The target was a bacterial DUF3467 domain-containing protein.

Target sequence: MSDAKDKKPGLKIHIDPAVATGHYVNFSVVNHSQTEFVLDSAYIQPQAPMAHVRSRLIMNPLYAKRFMQTLQKNIERYEARFGEIVVGDDQDPVTFQ

Starting minibinder sequence: QDPYYGFSVVLFLPIEEQRQLKEAIISLVREILEARPGMSEEQAQEFIDRFIERFEEYLRRNQ

Predicted structure:
Amino acid sequence: MSDAKDKKPGLKIHIDPAVATGHYVNFSVVNHSQTEFVLDSAYIQPQAPMAHVRSRLIMNPLYAKRFMQTLQKNIERYEARFGEIVVGDDQDPVTFQ
Amino acid sequence: QDPYYGFSVVLFLPIEEQRQLKEAIISLVREILEARPGMSEEQAQEFIDRFIERFEEYLRRNQ
């Protein structure tokens, strides 16, 4: 008897427990070449002091653009529900090109 | 030869902690850039120099 429903399982998923816990970050570098965007993120622990580089994400340019648009839409929904995120004058991100 | 064109840093710490940790933050940017495959030492130093200049100006403007 072999005619069980032959739907295959979809994607097999594994989540590293360390990834499932997540990483708080307060520092990022975004850098790109012609073929990729690289986002490095870290947590600076001022009292130690120490910095923990937590991740390096590498995205092709189309994916990076889509990711940005998705994040922007999520932020817009947040603001519609909870009010505008105010970027403070004395805490503005430092950006360099 | 020089595959990297854009460079941006986002930092979210109180300004006084940024001031106290200035050299450590510069060192972190350096470590991150120097650990990137395909980044030449010359281009990494160019990005680091620009970061230092703008970071120091930012700290001066915000006292």

All structures and binding effects described here were predicted by computation, and none was measured.

## Trial 1: Positions 6 and 58

Against the starting design, G6→L/Y58→W was predicted to give a poorer binder. G6, in the binder's strand, had hydrogen-bonded through its backbone to target N31, while Y58, in the second helix, only grazed target D90–D92. The variant could not be placed reliably on the target. Leucine may have crowded the strand, but either mutation could have been responsible.

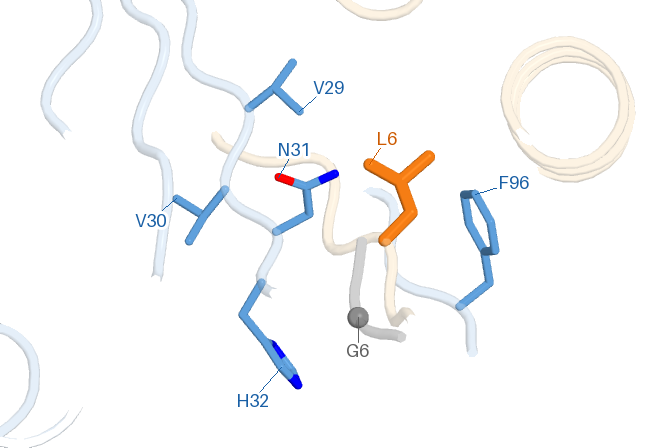
G6→L near target V29–H32 and F96, with the old side chain gray, the new one orange and target residues blue. The close-ups each come from a single predicted structure, whose polar contacts are dashed; the text goes by what most predictions agree on, which may be fewer bonds.

## Trial 2: Positions 7 and 15

The binder with F7→W/I15→M was expected to bind less avidly than the working design, still the starting sequence. Strand residue F7 had packed against target V29 and F96; tryptophan kept V29 but exchanged F96 for N31. New backbone hydrogen bonds to target V94 and F96 apparently did not compensate. Neither residue at position 15, in the first helix, made lasting target contact.

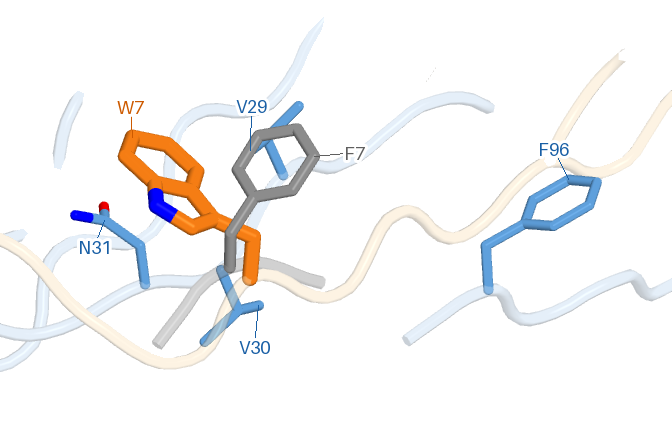
F7→W beside target V29, V30, N31 and F96.

## Trial 3: Positions 28 and 39

Variant L28→V/M39→Q was modelled as a compromised binder. From the first helix, L28 had reached target F27, I44 and A51. The shorter valine lost I44, probably leaving this hydrophobic patch underfilled. Loop position 39 merely brushed target N31 before and after.

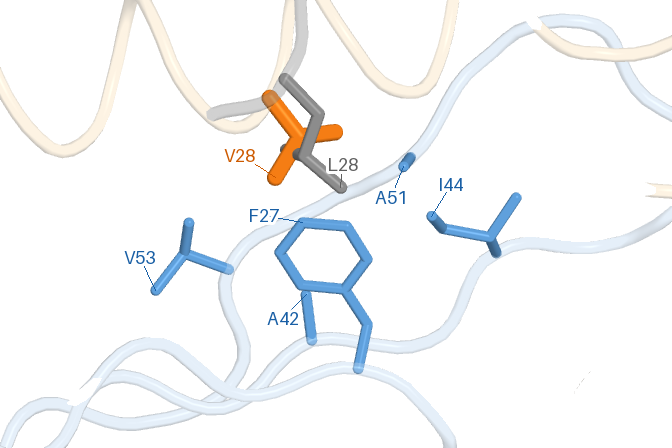
L28→V among target F27, A42, I44, A51 and V53.

## Trial 4: Positions 7 and 54

F7→Y/R54→K was predicted to leave the binder less able to bind. Tyrosine packed on target N31 in place of V29 and F96, whereas lysine, in the second helix, preserved arginine's contact with target F96. As with tryptophan, enlarging the ring at position 7 seemed to cost hydrophobic packing, though neither mutation was tested alone.

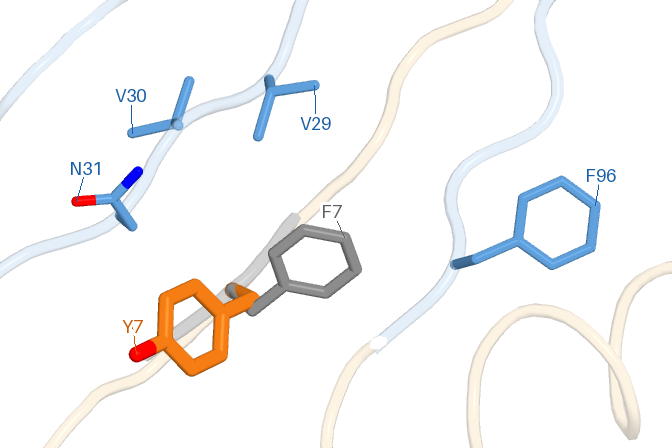
F7→Y beside target V29, V30, N31 and F96.

## Trial 5: Position 2

With D2→K installed, the binder was predicted to be superior. D2, in the N-terminal loop, had no stable partner, but lysine formed a salt bridge with target E36. Reversing the charge near this acidic residue plausibly explained the gain. The variant became the working design, and its pose supplied the contacts for the following comparisons.

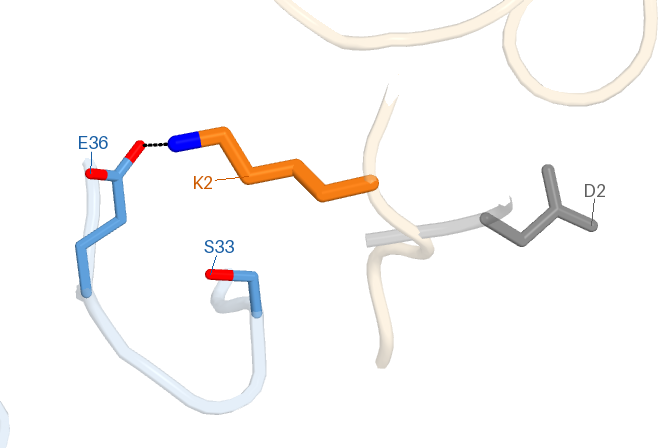
D2→K near target S33 and E36, with the old binder laid onto the new pose.

## Trial 6: Positions 51 and 58

Under F51→Y/Y58→Q, computed affinity went down. In the second helix, tyrosine at 51 kept target V94 and added F96. Glutamine at 58 traded packing on target P93 for hydrogen bonds to the backbone of D90 and D92. Binder L11 also lost P93, and binder Y4 lost its hydrogen bond to target E36. The new contacts apparently did not repay these losses.

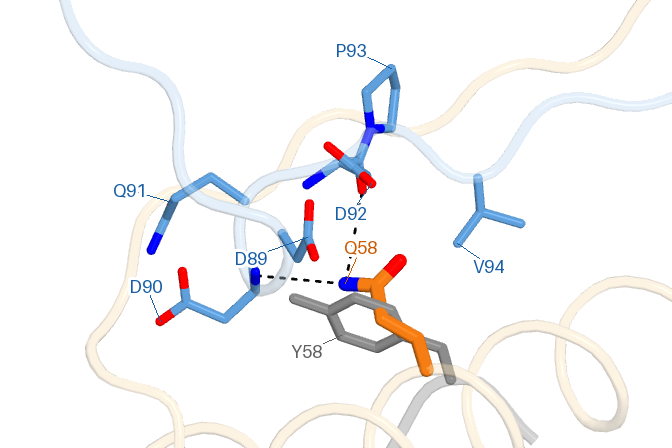
Y58→Q beside target D89–V94.

## Trial 7: Positions 2 and 4

Against the working design, K2→L/Y4→H was predicted to make a poorer binder. Uncharged leucine could not keep the salt bridge to target E36. Y4 had packed on target N31–S33 and hydrogen-bonded to E36, but the smaller histidine only skimmed the surface. Together, the mutations detached the N-terminal loop from E36, a likely cause of the decline.

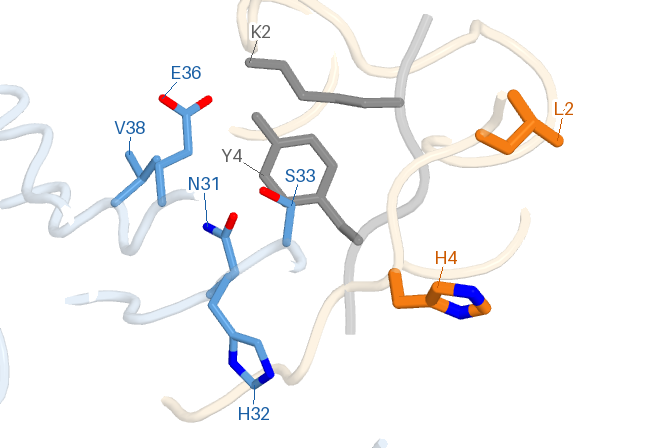
K2→L/Y4→H near target N31, H32, S33, E36 and V38.

## Trial 8: Positions 11 and 51

The binder with L11→Y/F51→Y was expected to bind less avidly. Tyrosine at strand position 11 retained target F27 but lost P93, while position 51 stayed on target V94. Binder F12 lost its backbone hydrogen bond to target N26, and binder L13 left target I44, suggesting that the bulkier ring disturbed the end of the strand.

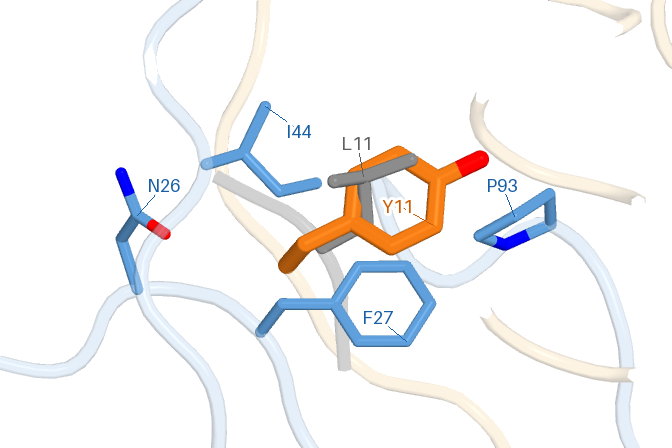
L11→Y among target N26, F27, I44 and P93.

## Trial 9: Positions 28 and 47

Variant L28→F/F47→L was modelled as a severely compromised binder. Phenylalanine at 28 kept target F27 and A42 but exchanged I44 and A51 for V53. Leucine at 47, in the second helix, still packed on target F96. The distant salt bridge from binder K2 also disappeared. Taken with trial 3, this suggested that leucine fitted position 28 better than a smaller or larger residue, although both comparisons included a second mutation.

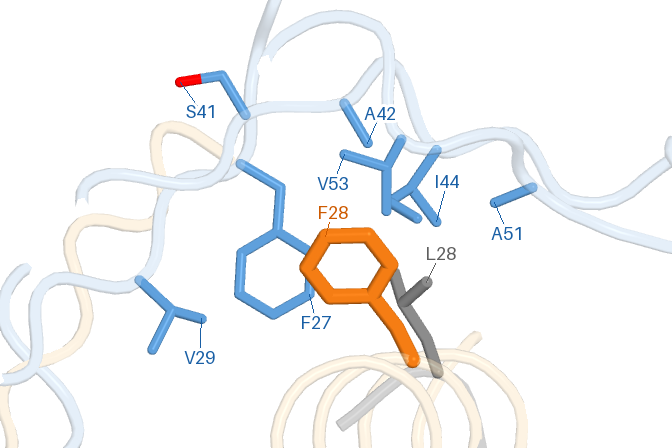
L28→F among target F27, V29, A42, I44, A51 and V53.

## Trial 10: Position 10

V10→Y was predicted to leave the binder less able to bind. Both residues paired with target S28 through the strand backbone, so the contacts did not explain the result. Valine's strong preference for β-strands may have contributed.

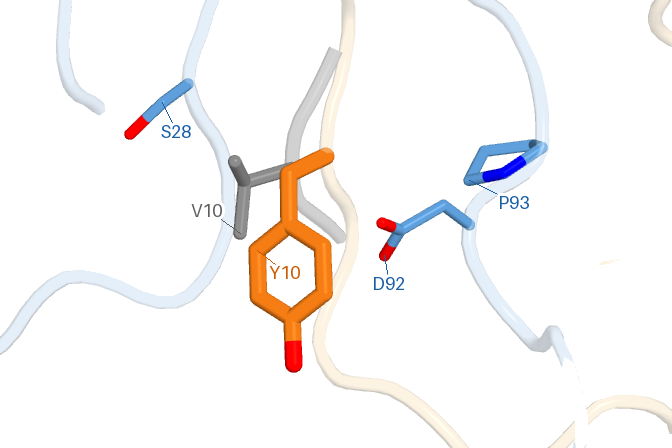
V10→Y near target S28, D92 and P93.

## Trial 11: Positions 36 and 54

With R36→F/R54→H installed, the binder was predicted to be far inferior. R36, in the loop after the first helix, had formed a salt bridge with target D40 and a hydrogen bond with N31, despite lying near the like-charged R56. Binder R54 had packed on target V94 and F96. No dependable pose emerged for the variant. Phenylalanine could supply neither of R36's polar interactions, making it the likelier cause.

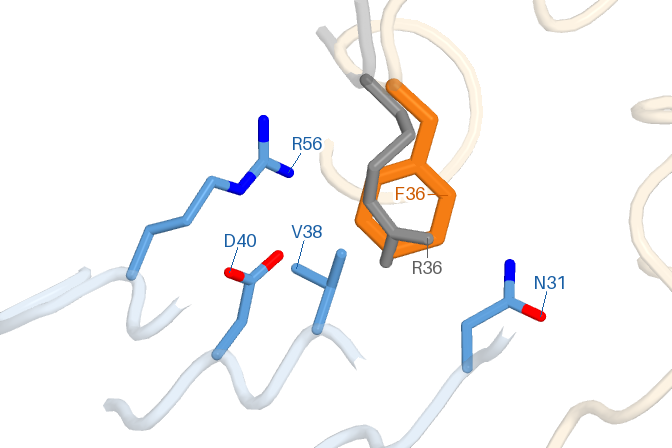
R36→F among target N31, V38, D40 and R56.

## Trial 12: Position 47

Under F47→M, computed affinity fell. Phenylalanine had packed on target F96, which methionine scarcely reached, and binder L11, F55 and Y58 all lost target P93. The ring probably helped hold the target's C-terminal tail against the binder.

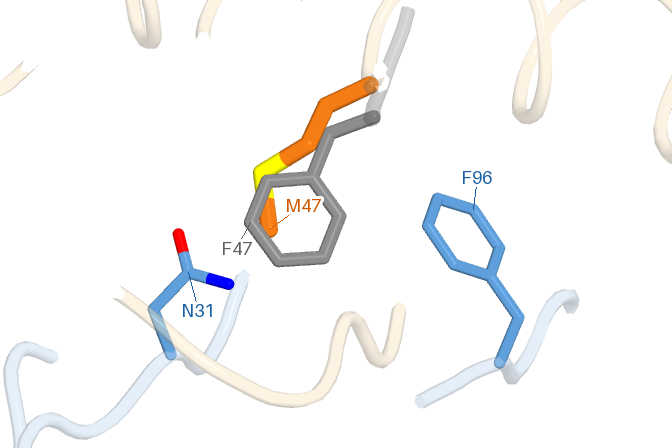
F47→M near target N31 and F96.

## Trial 13: Positions 37 and 51

Against the working design, P37→N/F51→Y was predicted to give a poorer binder. Loop position 37 lost a marginal contact with target R56. Tyrosine kept target V94, but binder R54 lost target F96. Removing proline may have loosened the loop; F51→Y had also appeared in two earlier unfavorable pairs, though never alone.

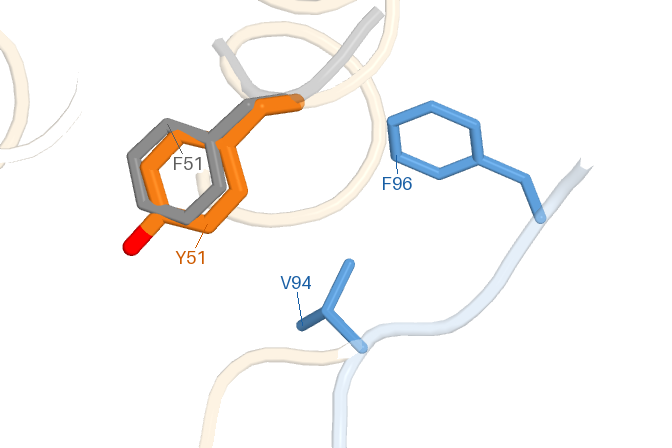
F51→Y beside target V94 and F96.

## Trial 14: Position 4

The binder with Y4→W was expected to bind less avidly. Tryptophan kept the packing on target N31–S33 and added V38, but lost tyrosine's hydrogen bond to E36. The salt bridge from binder K2 went too. Holding E36 seemed to matter more than covering extra surface.

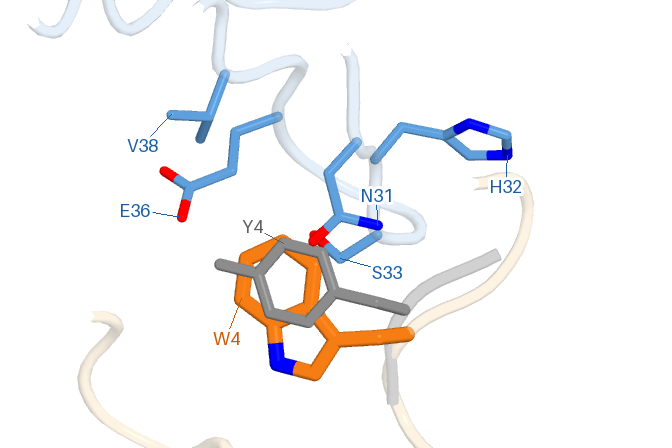
Y4→W among target N31, H32, S33, E36 and V38.

## Trial 15: Positions 35 and 54

Variant A35→S/R54→Q was modelled as an improved binder. At the end of the first helix, serine kept alanine's backbone hydrogen bond to target R56 and added one through its hydroxyl. Glutamine preserved the packing on target V94 and F96, which evidently required no positive charge. The new bond was a plausible source of the gain, but neither mutation was isolated. Both entered the working design.

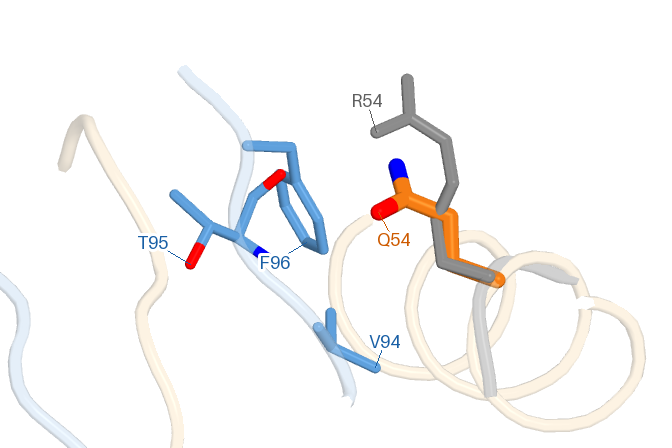
R54→Q beside target V94, T95 and F96.

## Trial 16: Positions 3 and 51

P3→S/F51→L was predicted to leave the binder less able to bind. Loop position 3 remained at the fringe of target H32–Q34, and leucine still packed on target V94. Binder L13 and I32 even gained contacts, so the interface offered no clear explanation.

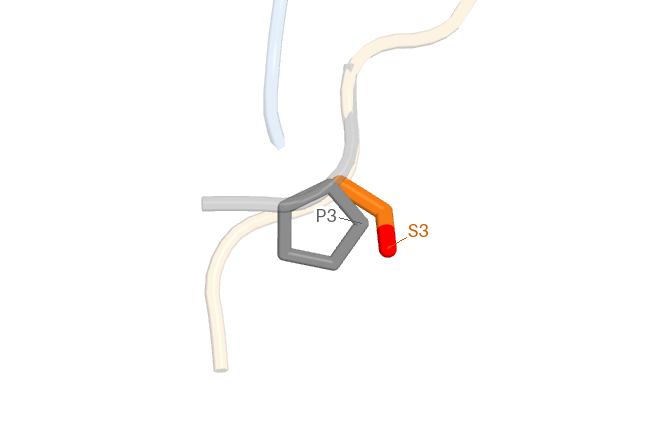
P3→S, with no target residue close enough to be drawn.

## Trial 17: Positions 7 and 12

With F7→M/F12→N installed, the binder was predicted to be superior. Methionine kept target V29, F96 and the backbone hydrogen bond to F96, while exchanging V94 for N31. Unlike tryptophan and tyrosine, it reached N31 without giving up F96, perhaps because it was flexible. Asparagine, just past the strand, lost packing on target N26 but kept the backbone bond. Their contributions could not be separated, and both joined the working design.

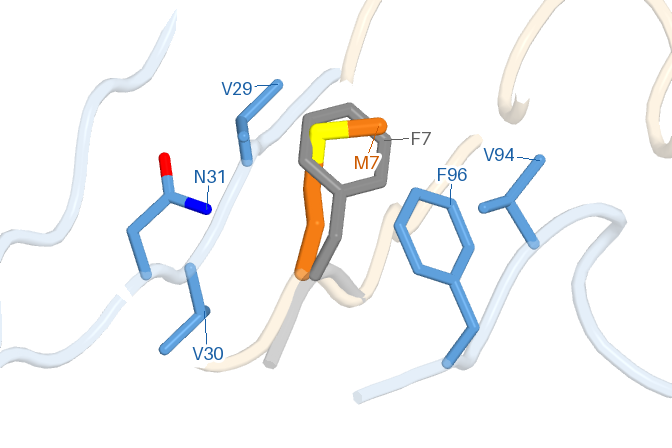
F7→M among target V29, V30, N31, V94 and F96.

## Trial 18: Positions 4 and 10

Under Y4→W/V10→I, computed affinity dropped. Tryptophan again gained target V38 at the expense of the hydrogen bond to E36. Isoleucine added packing on target S28, but binder M7 lost its contacts with target N31 and F96. The result agreed with that for Y4→W alone, leaving isoleucine's effect uncertain.

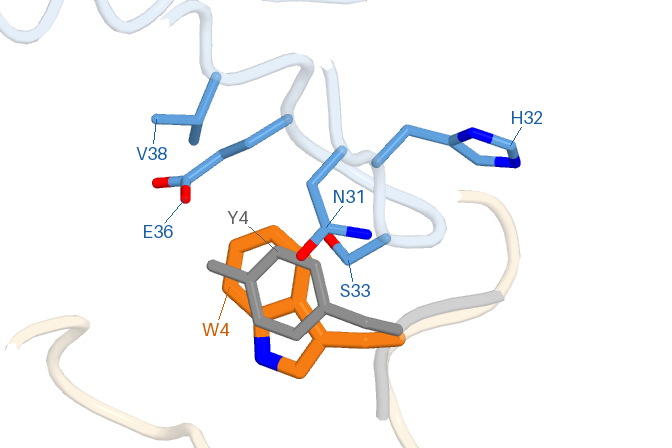
Y4→W beside target N31, H32, S33, E36 and V38.

## The final design

The best design came from trial 17 and carried D2→K/F7→M/F12→N/A35→S/R54→Q. It was predicted to bind far better than the starting design, with a confidently modelled interface.

Final sequence: QKPYYGMSVVLNLPIEEQRQLKEAIISLVREILESRPGMSEEQAQEFIDRFIEQFEEYLRRNQ

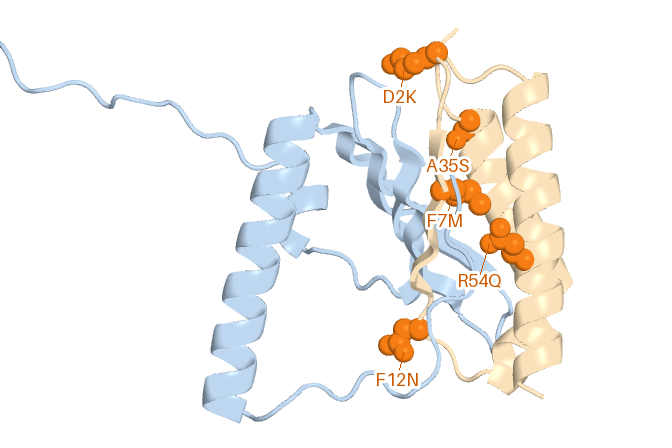
The final complex, with the target pale blue, the binder pale orange and side chains differing from the start as orange spheres.

The predictions favored a binder strand, spanning roughly positions 5–12, that paired with target N26–H32 on one side and V94–F96 on the other. Glycine at 6, valine at 10 and leucine at 11 were best retained. Flexible, hydrophobic methionine suited position 7 in combination with N12, whereas variants with larger rings at 7 fared worse.

Hydrophobic contacts flanked this strand. The predictions favored leucine at 28 against target F27, A42, I44 and A51, and aromatic residues at 47, 51 and 58 along target P93–F96. Neutral glutamine served at 54.

The favored polar contacts were a positive charge at binder position 2 and a tyrosine hydroxyl at 4 for target E36, serine at 35 for target R56, and arginine at 36 for target D40 and N31. The changes to avoid were those that surrendered these bonds or the packing on target F96, even when they added contacts elsewhere.